# Fitting a helical minibinder to a response regulator

The site on this response regulator transcription factor from *Foetidibacter luteolus* posed a problem of mixed chemistry. A helix and neighbouring loops presented hydrophobic side chains among acids and lysines, so a partner had to cover nonpolar surface while accommodating charge.

Target sequence: MKHIVIIEDDAFILDTMSILLESEGYKVTGYSNGSVILDNELEMPDLLIVDRQLPGIDGITLCRKFKSEPLTKNIPVILMSASSDIEQLAQDALADGSLEKPFKADNLFNMLASLLKSS

Starting 70-residue minibinder: SEAEEALRKRKEKIYKLFNDAARRKEKTKEAYENKLATSEKERKKLKARIEYFEGILELGQKAIDVLEAQ

Here is the predicted structure of the unmutated complex.
């Protein structure tokens, strides 16, 4: 069972994504802020989904931290945002994918399957 | 059972969050209607927010459907 971590401060989006991904057979752990990454307390997921706009920190910064460290650099990262420029920003931060909110559930599922298949 | 109670609580939570998002959409729609006679630029920004919430609510409805199928 693949383990997905989601960092998203909007409770509706977080619970919605958790329910949908669990129905697809994933184990999901949700956080409402990035402190788990900043404090190095994150249990190692198979994939990280992080919203760009988090209280107190830019999700791009969290992505760069994840990609800079040996234990986490090979874990796929998807960046989310309501902004249409998230695809370019994700590429610049070395994220493995991006999702512009609102997205279709199938697009989320297809991106996850693709990124987890190459592991 | 514990499983039945956990599912009931999860349904209650997602319904509350869904209704909160729906209420936010309706408030934005009212603001949009109040701006119809003012400026096209402001109206376009509010219309984009309405479309955002409609998409998020569509995702939320799928999650509700998943839980109700259990």
């Amino acid at each position: 069972m693949k383990h997905i971590v989601i960092i998203e401060d909007d409770a509706f989006i977080l619970d919605t994504m958790s329910i949908l991904l669990e129905s697809e057979g994933y184990k999901v752990t949700g956080y409402s802020n990035g402190s788990v990454i900043l404090d190095n307390e994150l249990e190692m997921p198979d994939l990280l989904i992080v919203d760009r706009q988090l209280p107190g920190i830019d999700g791009i910064t969290l992505c760069r931290k994840f990609k800079s460290e040996p234990l986490t650099k090979n874990i796929p990262v998807i960046l989310m945002s309501a902004s249409s420029d998230i695809e370019q920003l994700a590429q610049d931060a070395l994220a493995d994918g991006s999702l512009e909110k609102p997205f279709k559930a199938d697009n989320l599922f297809n991106m996850l399957a693709s990124l987890l298949k190459s592991s | 059972s514990e499983a039945e109670e956990a599912l009931r609580k999860r349904k209650e939570k997602i319904y509350k969050l869904f209704n909160d998002a729906a209420r936010r959409k309706e408030k934005t729609k009212e603001a949009y209607e109040n701006k119809l006679a003012t400026s096209e630029k402001e109206r376009k920004k509010l219309k984009a927010r309405i479309e955002y919430f409609e998409g998020i609510l569509e995702l939320g409805q799928k999650a509700i459907d998943v839980l109700e199928a259990q």

All structures and effects described here were computed, and none was confirmed by experiment.

In the starting model, binder helix 1 lay along target Phe12, Asp15 and Ile19. Helix 2 shared Phe12 and Ile19 and also reached the target loop from Lys101 to Phe103 and just beyond. Each round was compared with the reference, the best design up to that point.

## 1. Tyr52Phe

Tyr52Phe, in binder helix 2, gave higher predicted affinity and became the reference. Without its hydroxyl, the ring stayed against target Ala82 and Lys101 but left Pro102, and binder Lys13 lost its salt bridge to target Asp15. These losses did not explain the gain.

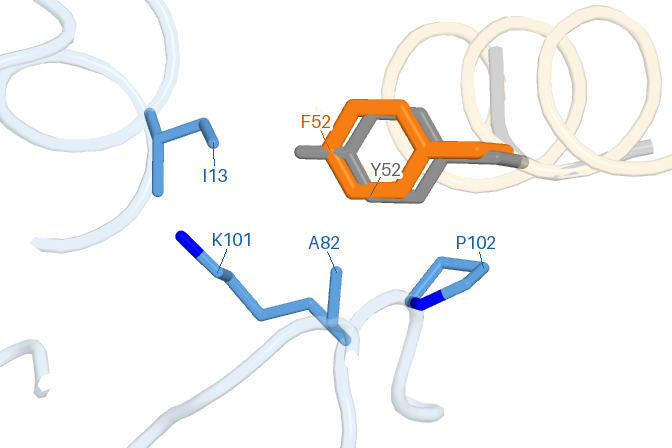
Tyr52Phe, with the old side chain in gray, the new one in orange, and target Ile13, Ala82, Lys101 and Pro102 in blue. Only one of the repeated predictions is pictured each time, with dashes for its possible hydrogen bonds; the description keeps to bonds found in a majority of the models.

## 2. Ala63Asp

With Ala63Asp in helix 2, predicted affinity was much lower. The alanine methyl had nestled against target Thr16, Ile19 and Leu20, and the variant could not be placed reliably. That largely nonpolar spot probably had little room for a carboxylate and no way to offset its charge.

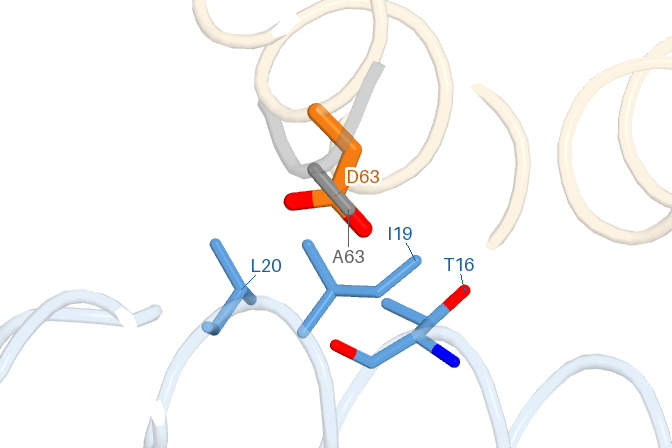
Ala63Asp overlaid on the earlier design's pose, with target Thr16, Ile19 and Leu20.

## 3. Lys13Arg and Ala21Asp

Together, Lys13Arg and Ala21Asp in helix 1 sent predicted affinity far lower, leaving no dependable binding arrangement. Binder Lys13 had rested against target Asp15, and Ala21 against target Phe12. An acid beside an aromatic ring seemed more disruptive than exchanging two basic residues, but the mutations were not separated.

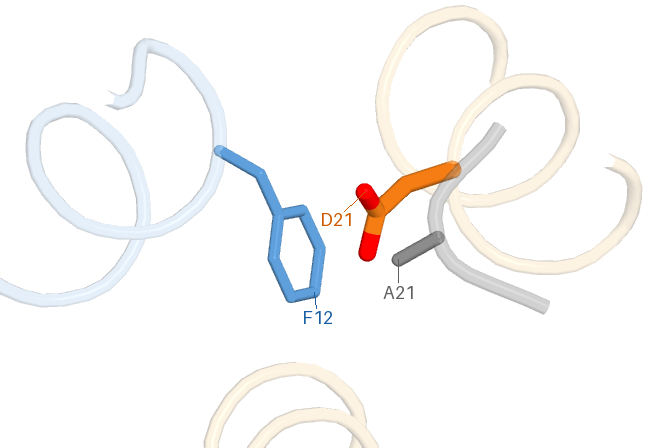
Ala21Asp beside target Phe12.

## 4. Ile14Leu and Lys35Ser

Predicted affinity was much higher with Ile14Leu and Lys35Ser, and both were carried forward. In helix 1, Leu14 kept the isoleucine's contacts with target Phe12 and Ile19 while dropping Asp15. Binder position 35, in a loop, made no lasting target contact before or after. Leucine branches farther from the backbone and generally suits helices better, so it may have fitted this hydrophobic patch more comfortably, although neither mutation could be credited alone.

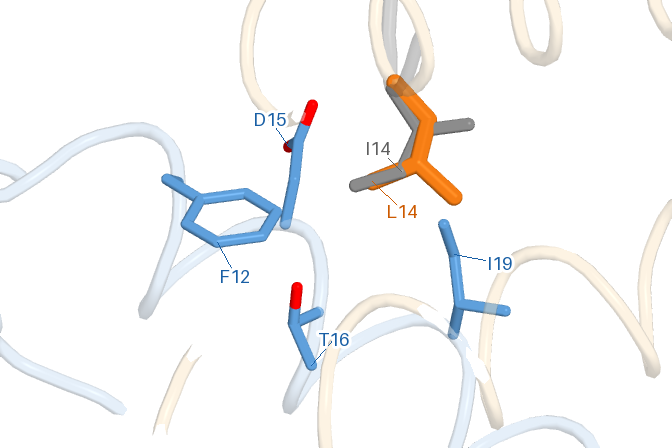
Ile14Leu with target Phe12, Asp15, Thr16 and Ile19.

## 5. Gly60Pro

Gly60Pro left predicted affinity far lower. The glycine had only grazed target Phe12 and Thr16, and the variant's position on the target became uncertain. Proline lacks the amide hydrogen needed within a helix, so it may have distorted helix 2 as well as crowding a close approach.

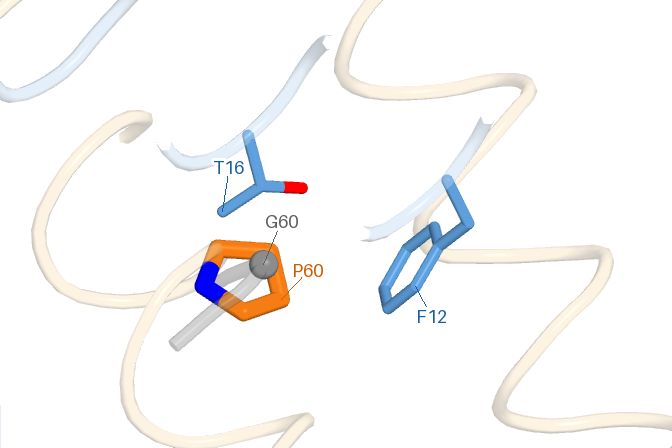
Gly60Pro near target Phe12 and Thr16.

## 6. Phe18His

The helix 1 mutation Phe18His produced much lower predicted affinity. Histidine still met target Phe12, as phenylalanine had, and binder Leu59 even gained contacts with target Thr16 and Leu20. The smaller, more polar imidazole was presumably a poorer cover for the target's phenyl ring.

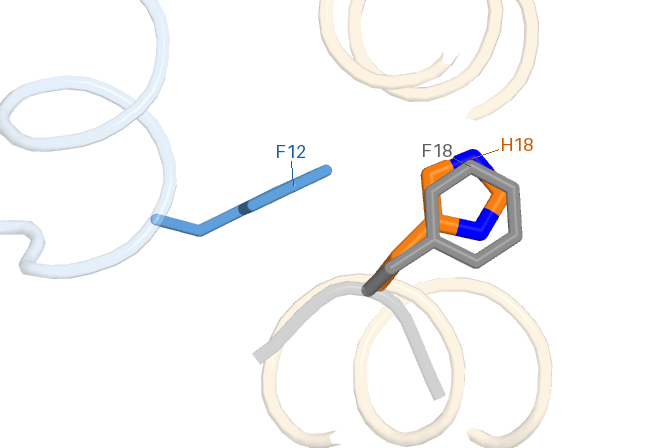
Phe18His and target Phe12.

## 7. Phe52Tyr

Predicted affinity came out higher with Phe52Tyr, which became the reference. The restored tyrosine regained target Pro102 alongside Ala82 and Lys101, while binder Ile56 lost contact with target Ile13.

This reversed round 1, yet both steps were favored. Leu14 and Ser35 had arrived in between and might have altered how the binder sat, or the difference might reflect variability in the predictions. The two rounds established no general preference for the hydroxyl.

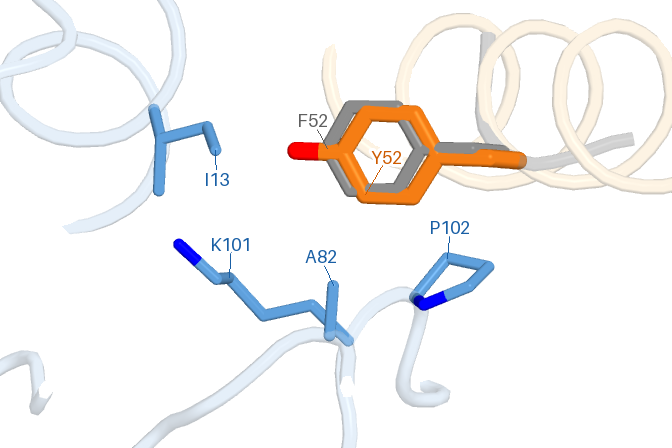
Phe52Tyr with target Ile13, Ala82, Lys101 and Pro102.

## 8. Ala63Gln

Ala63Gln made predicted affinity much lower. Where alanine had fitted against target Thr16, Ile19 and Leu20, glutamine yielded no trustworthy model of the complex. Because glutamine is neutral, the result suggested that size mattered here, beyond the charge introduced in round 2.

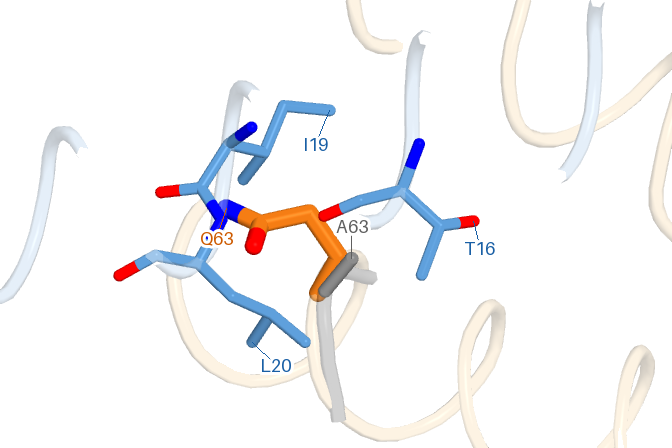
Ala63Gln superimposed on the earlier design's pose, beside target Thr16, Ile19 and Leu20.

## 9. Lys13Pro and Tyr52Trp

The pair Lys13Pro and Tyr52Trp had far lower predicted affinity. Binder Lys13 again formed a salt bridge with target Asp15 in the reference, whereas proline scarcely reached it. Binder Leu17 also lost Asp15, although Arg10 picked up a salt bridge to it.

Trp52 kept target Pro102 but traded Ala82 and Lys101 for Ile13, while binder Ile56 and Lys62 gained target Ile13 and Ala105, respectively. A proline-strained helix 1, an oversized ring, or both could have been responsible.

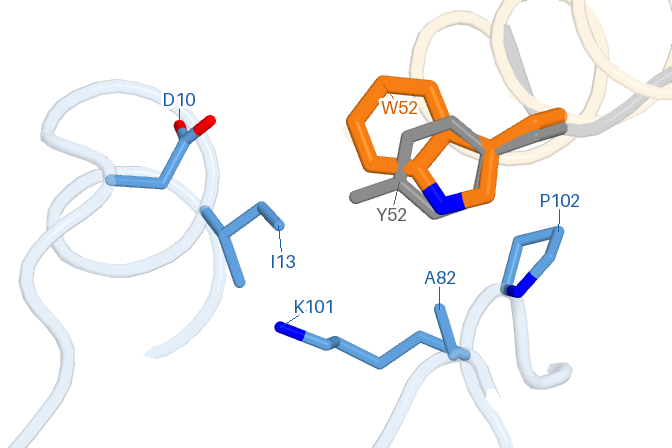
Tyr52Trp among target Asp10, Ile13, Ala82, Lys101 and Pro102.

## 10. Glu51Pro and Lys62Arg

Glu51Pro and Lys62Arg, both in helix 2, left predicted affinity essentially unchanged and were not kept. Binder position 51 only brushed target Pro102 with either residue. Arg62 turned the lysine's glancing contacts with target Leu20 and Ala105 into proper packing and added a salt bridge to Asp106. Binder Arg24 paired with target Asp10, while the bridge from binder Lys13 to target Asp15 disappeared. An arginine gain might have offset a proline penalty, or neither may have mattered much.

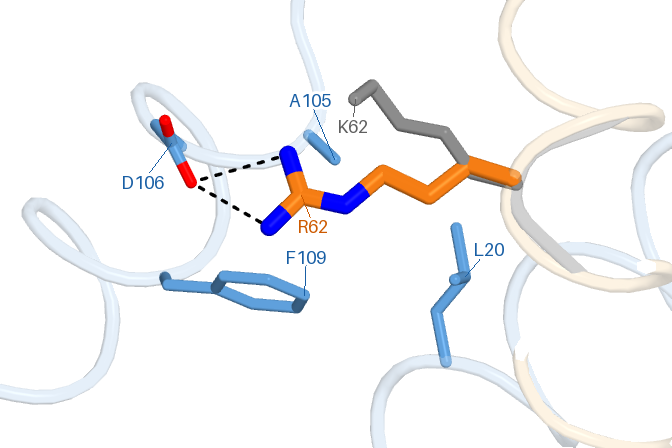
Lys62Arg with target Leu20, Ala105, Asp106 and Phe109.

## 11. Leu67Lys

Near the end of helix 2, Leu67Lys brought much lower predicted affinity. Lysine still touched target Ile19, but placed a charged side chain where leucine had offered only hydrocarbon. Binder Leu14 lost target Phe12, and the salt bridge to target Asp15 passed from binder Lys13 to Arg10, suggesting that the disturbance spread to helix 1.

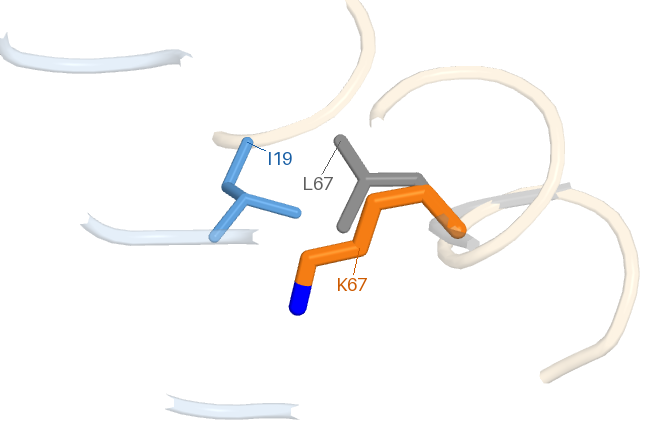
Leu67Lys next to target Ile19.

## 12. Leu59Phe

Predicted affinity was lower after Leu59Phe in helix 2. The ring retained leucine's contacts with target Phe103 and Ala105 and added Thr16, Met17 and Leu20. Touching more residues was evidently not enough, perhaps because the larger, flat side chain matched the surface less well.

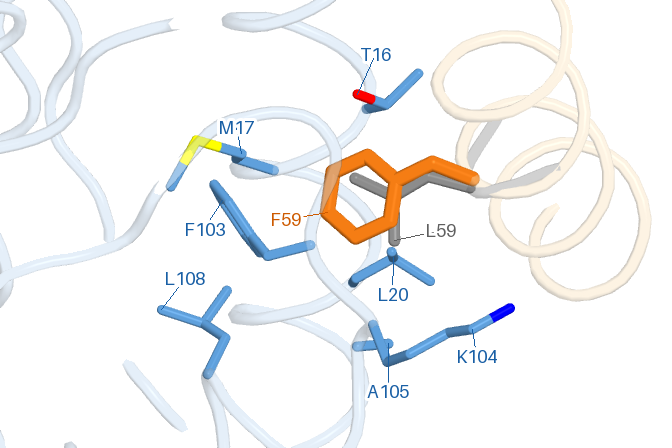
Leu59Phe with target Thr16, Met17, Leu20, Phe103 and Ala105 among the residues drawn.

## 13. Leu14His

Leu14His resulted in far lower predicted affinity. Histidine kept target Phe12 and Ile19, reached Thr16 and hydrogen-bonded to Asp15, while binder Lys13 stopped packing against that aspartate. The new bond probably did not repay the cost of removing water from a polar ring between two hydrophobic residues.

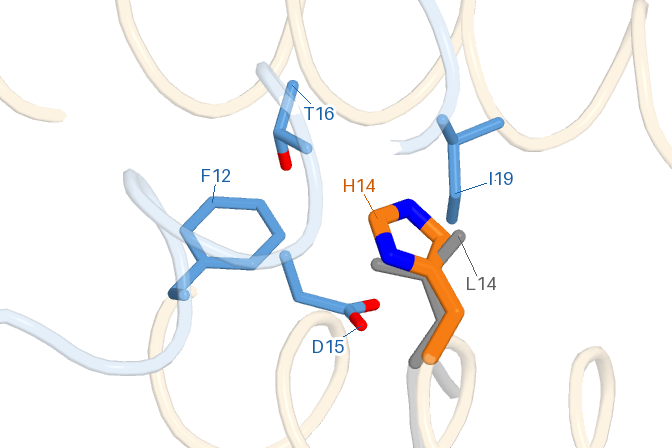
Leu14His beside target Phe12, Asp15, Thr16 and Ile19.

## 14. Leu59Glu

With Leu59Glu, predicted affinity fell far below that of the reference. Glutamate stayed against target Phe103 and met Lys104, but replaced leucine's packing against Ala105 with a hydrogen bond to its backbone. Taken with round 12, this suggested that the spot tolerated extra hydrophobic bulk better than a partly buried charge.

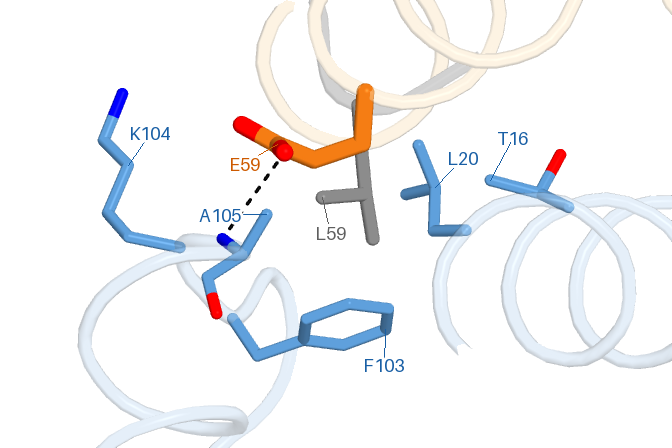
Leu59Glu near target Thr16, Leu20, Phe103, Lys104 and Ala105.

## 15. Gly60Tyr

Gly60Tyr gave much lower predicted affinity. Tyrosine pressed against target Thr16, which glycine had merely skimmed. Binder Leu14 lost both target Phe12 and Ile19, and Leu17 lost target Ala11. New contacts from binder Arg10 to target Asp15 and binder Lys62 to target Ala105 did not compensate. The ring likely acted as a wedge where the absence of a side chain had let the binder sit close.

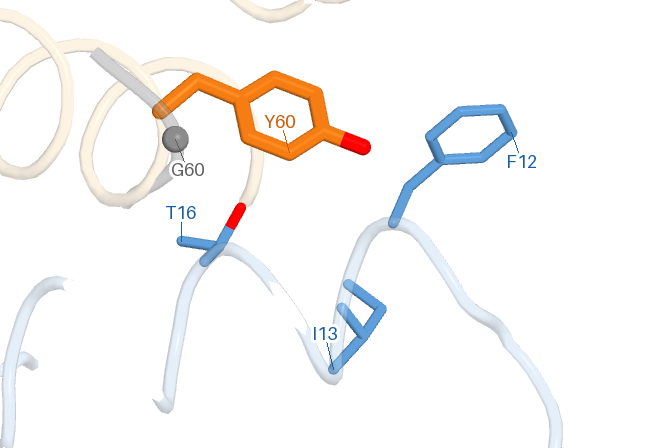
Gly60Tyr with target Phe12, Ile13 and Thr16.

## 16. Ala63Val

For Ala63Val, predicted affinity was far lower. Alanine's fit against target Thr16, Ile19 and Leu20 gave way to a complex that could not be modelled with confidence. Valine is nonpolar and only two carbons larger, so limited space was the simplest explanation for all three replacements here.

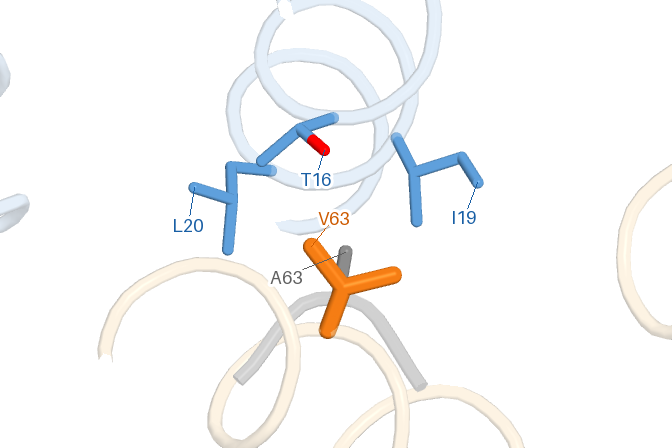
Ala63Val placed on the earlier design's pose, with target Thr16, Ile19 and Leu20.

## 17. Leu14Tyr and Tyr52Arg

Combining Leu14Tyr with Tyr52Arg led to much lower predicted affinity. Tyr14 retained target Phe12 and Ile19, added Asp15 and Thr16, and hydrogen-bonded to the latter. Arg52 held target Ala82 and Pro102 but lost Lys101. Binder Ile56 and Lys62 gained target Ile13 and Ala105, respectively, while Lys13 ceased packing against target Asp15. Crowding at position 14 and repulsion between Arg52 and the target lysine were both plausible, but could not be told apart.

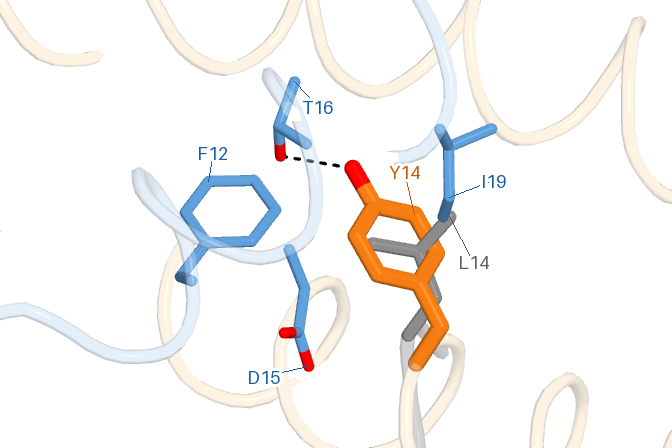
Leu14Tyr among target Phe12, Asp15, Thr16 and Ile19.

## What the target wants from a binder

The best design came from round 7. It differed from the start only by Ile14Leu and Lys35Ser, and had much higher predicted affinity and a confidently modelled interface.

Final sequence: SEAEEALRKRKEKLYKLFNDAARRKEKTKEAYENSLATSEKERKKLKARIEYFEGILELGQKAIDVLEAQ

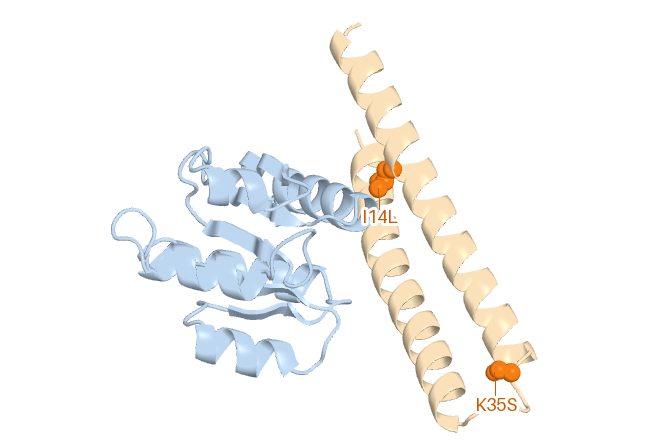
The final complex, with the target in pale blue, the binder in pale orange, and side chains differing from the start as orange spheres.

The predictions favored a close hydrophobic fit around target Phe12 and Ile19. Binder Leu14 spanned both, with Leu17, Phe18, Ala21, Ile56 and Leu57 surrounding the phenylalanine, and Ala63, Val66 and Leu67 covering the isoleucine. Leucine at binder position 59 suited target Phe103 and Ala105, and a six-membered aromatic ring at 52, tyrosine in the final background, lay against target Ala82, Lys101 and Pro102. Binder Arg10, Lys13 and Glu58 formed salt bridges with target Glu22, Asp15 and Lys104, respectively, though their individual value was not isolated.

The predictions also favored keeping glycine at binder position 60 and alanine at 63, where there appeared to be little room. They argued against bulk or proline at 60, anything larger at 63, a phenyl ring at 59, and polar or charged replacements at 14, 18, 59 and 67, even when these added contacts or a hydrogen bond.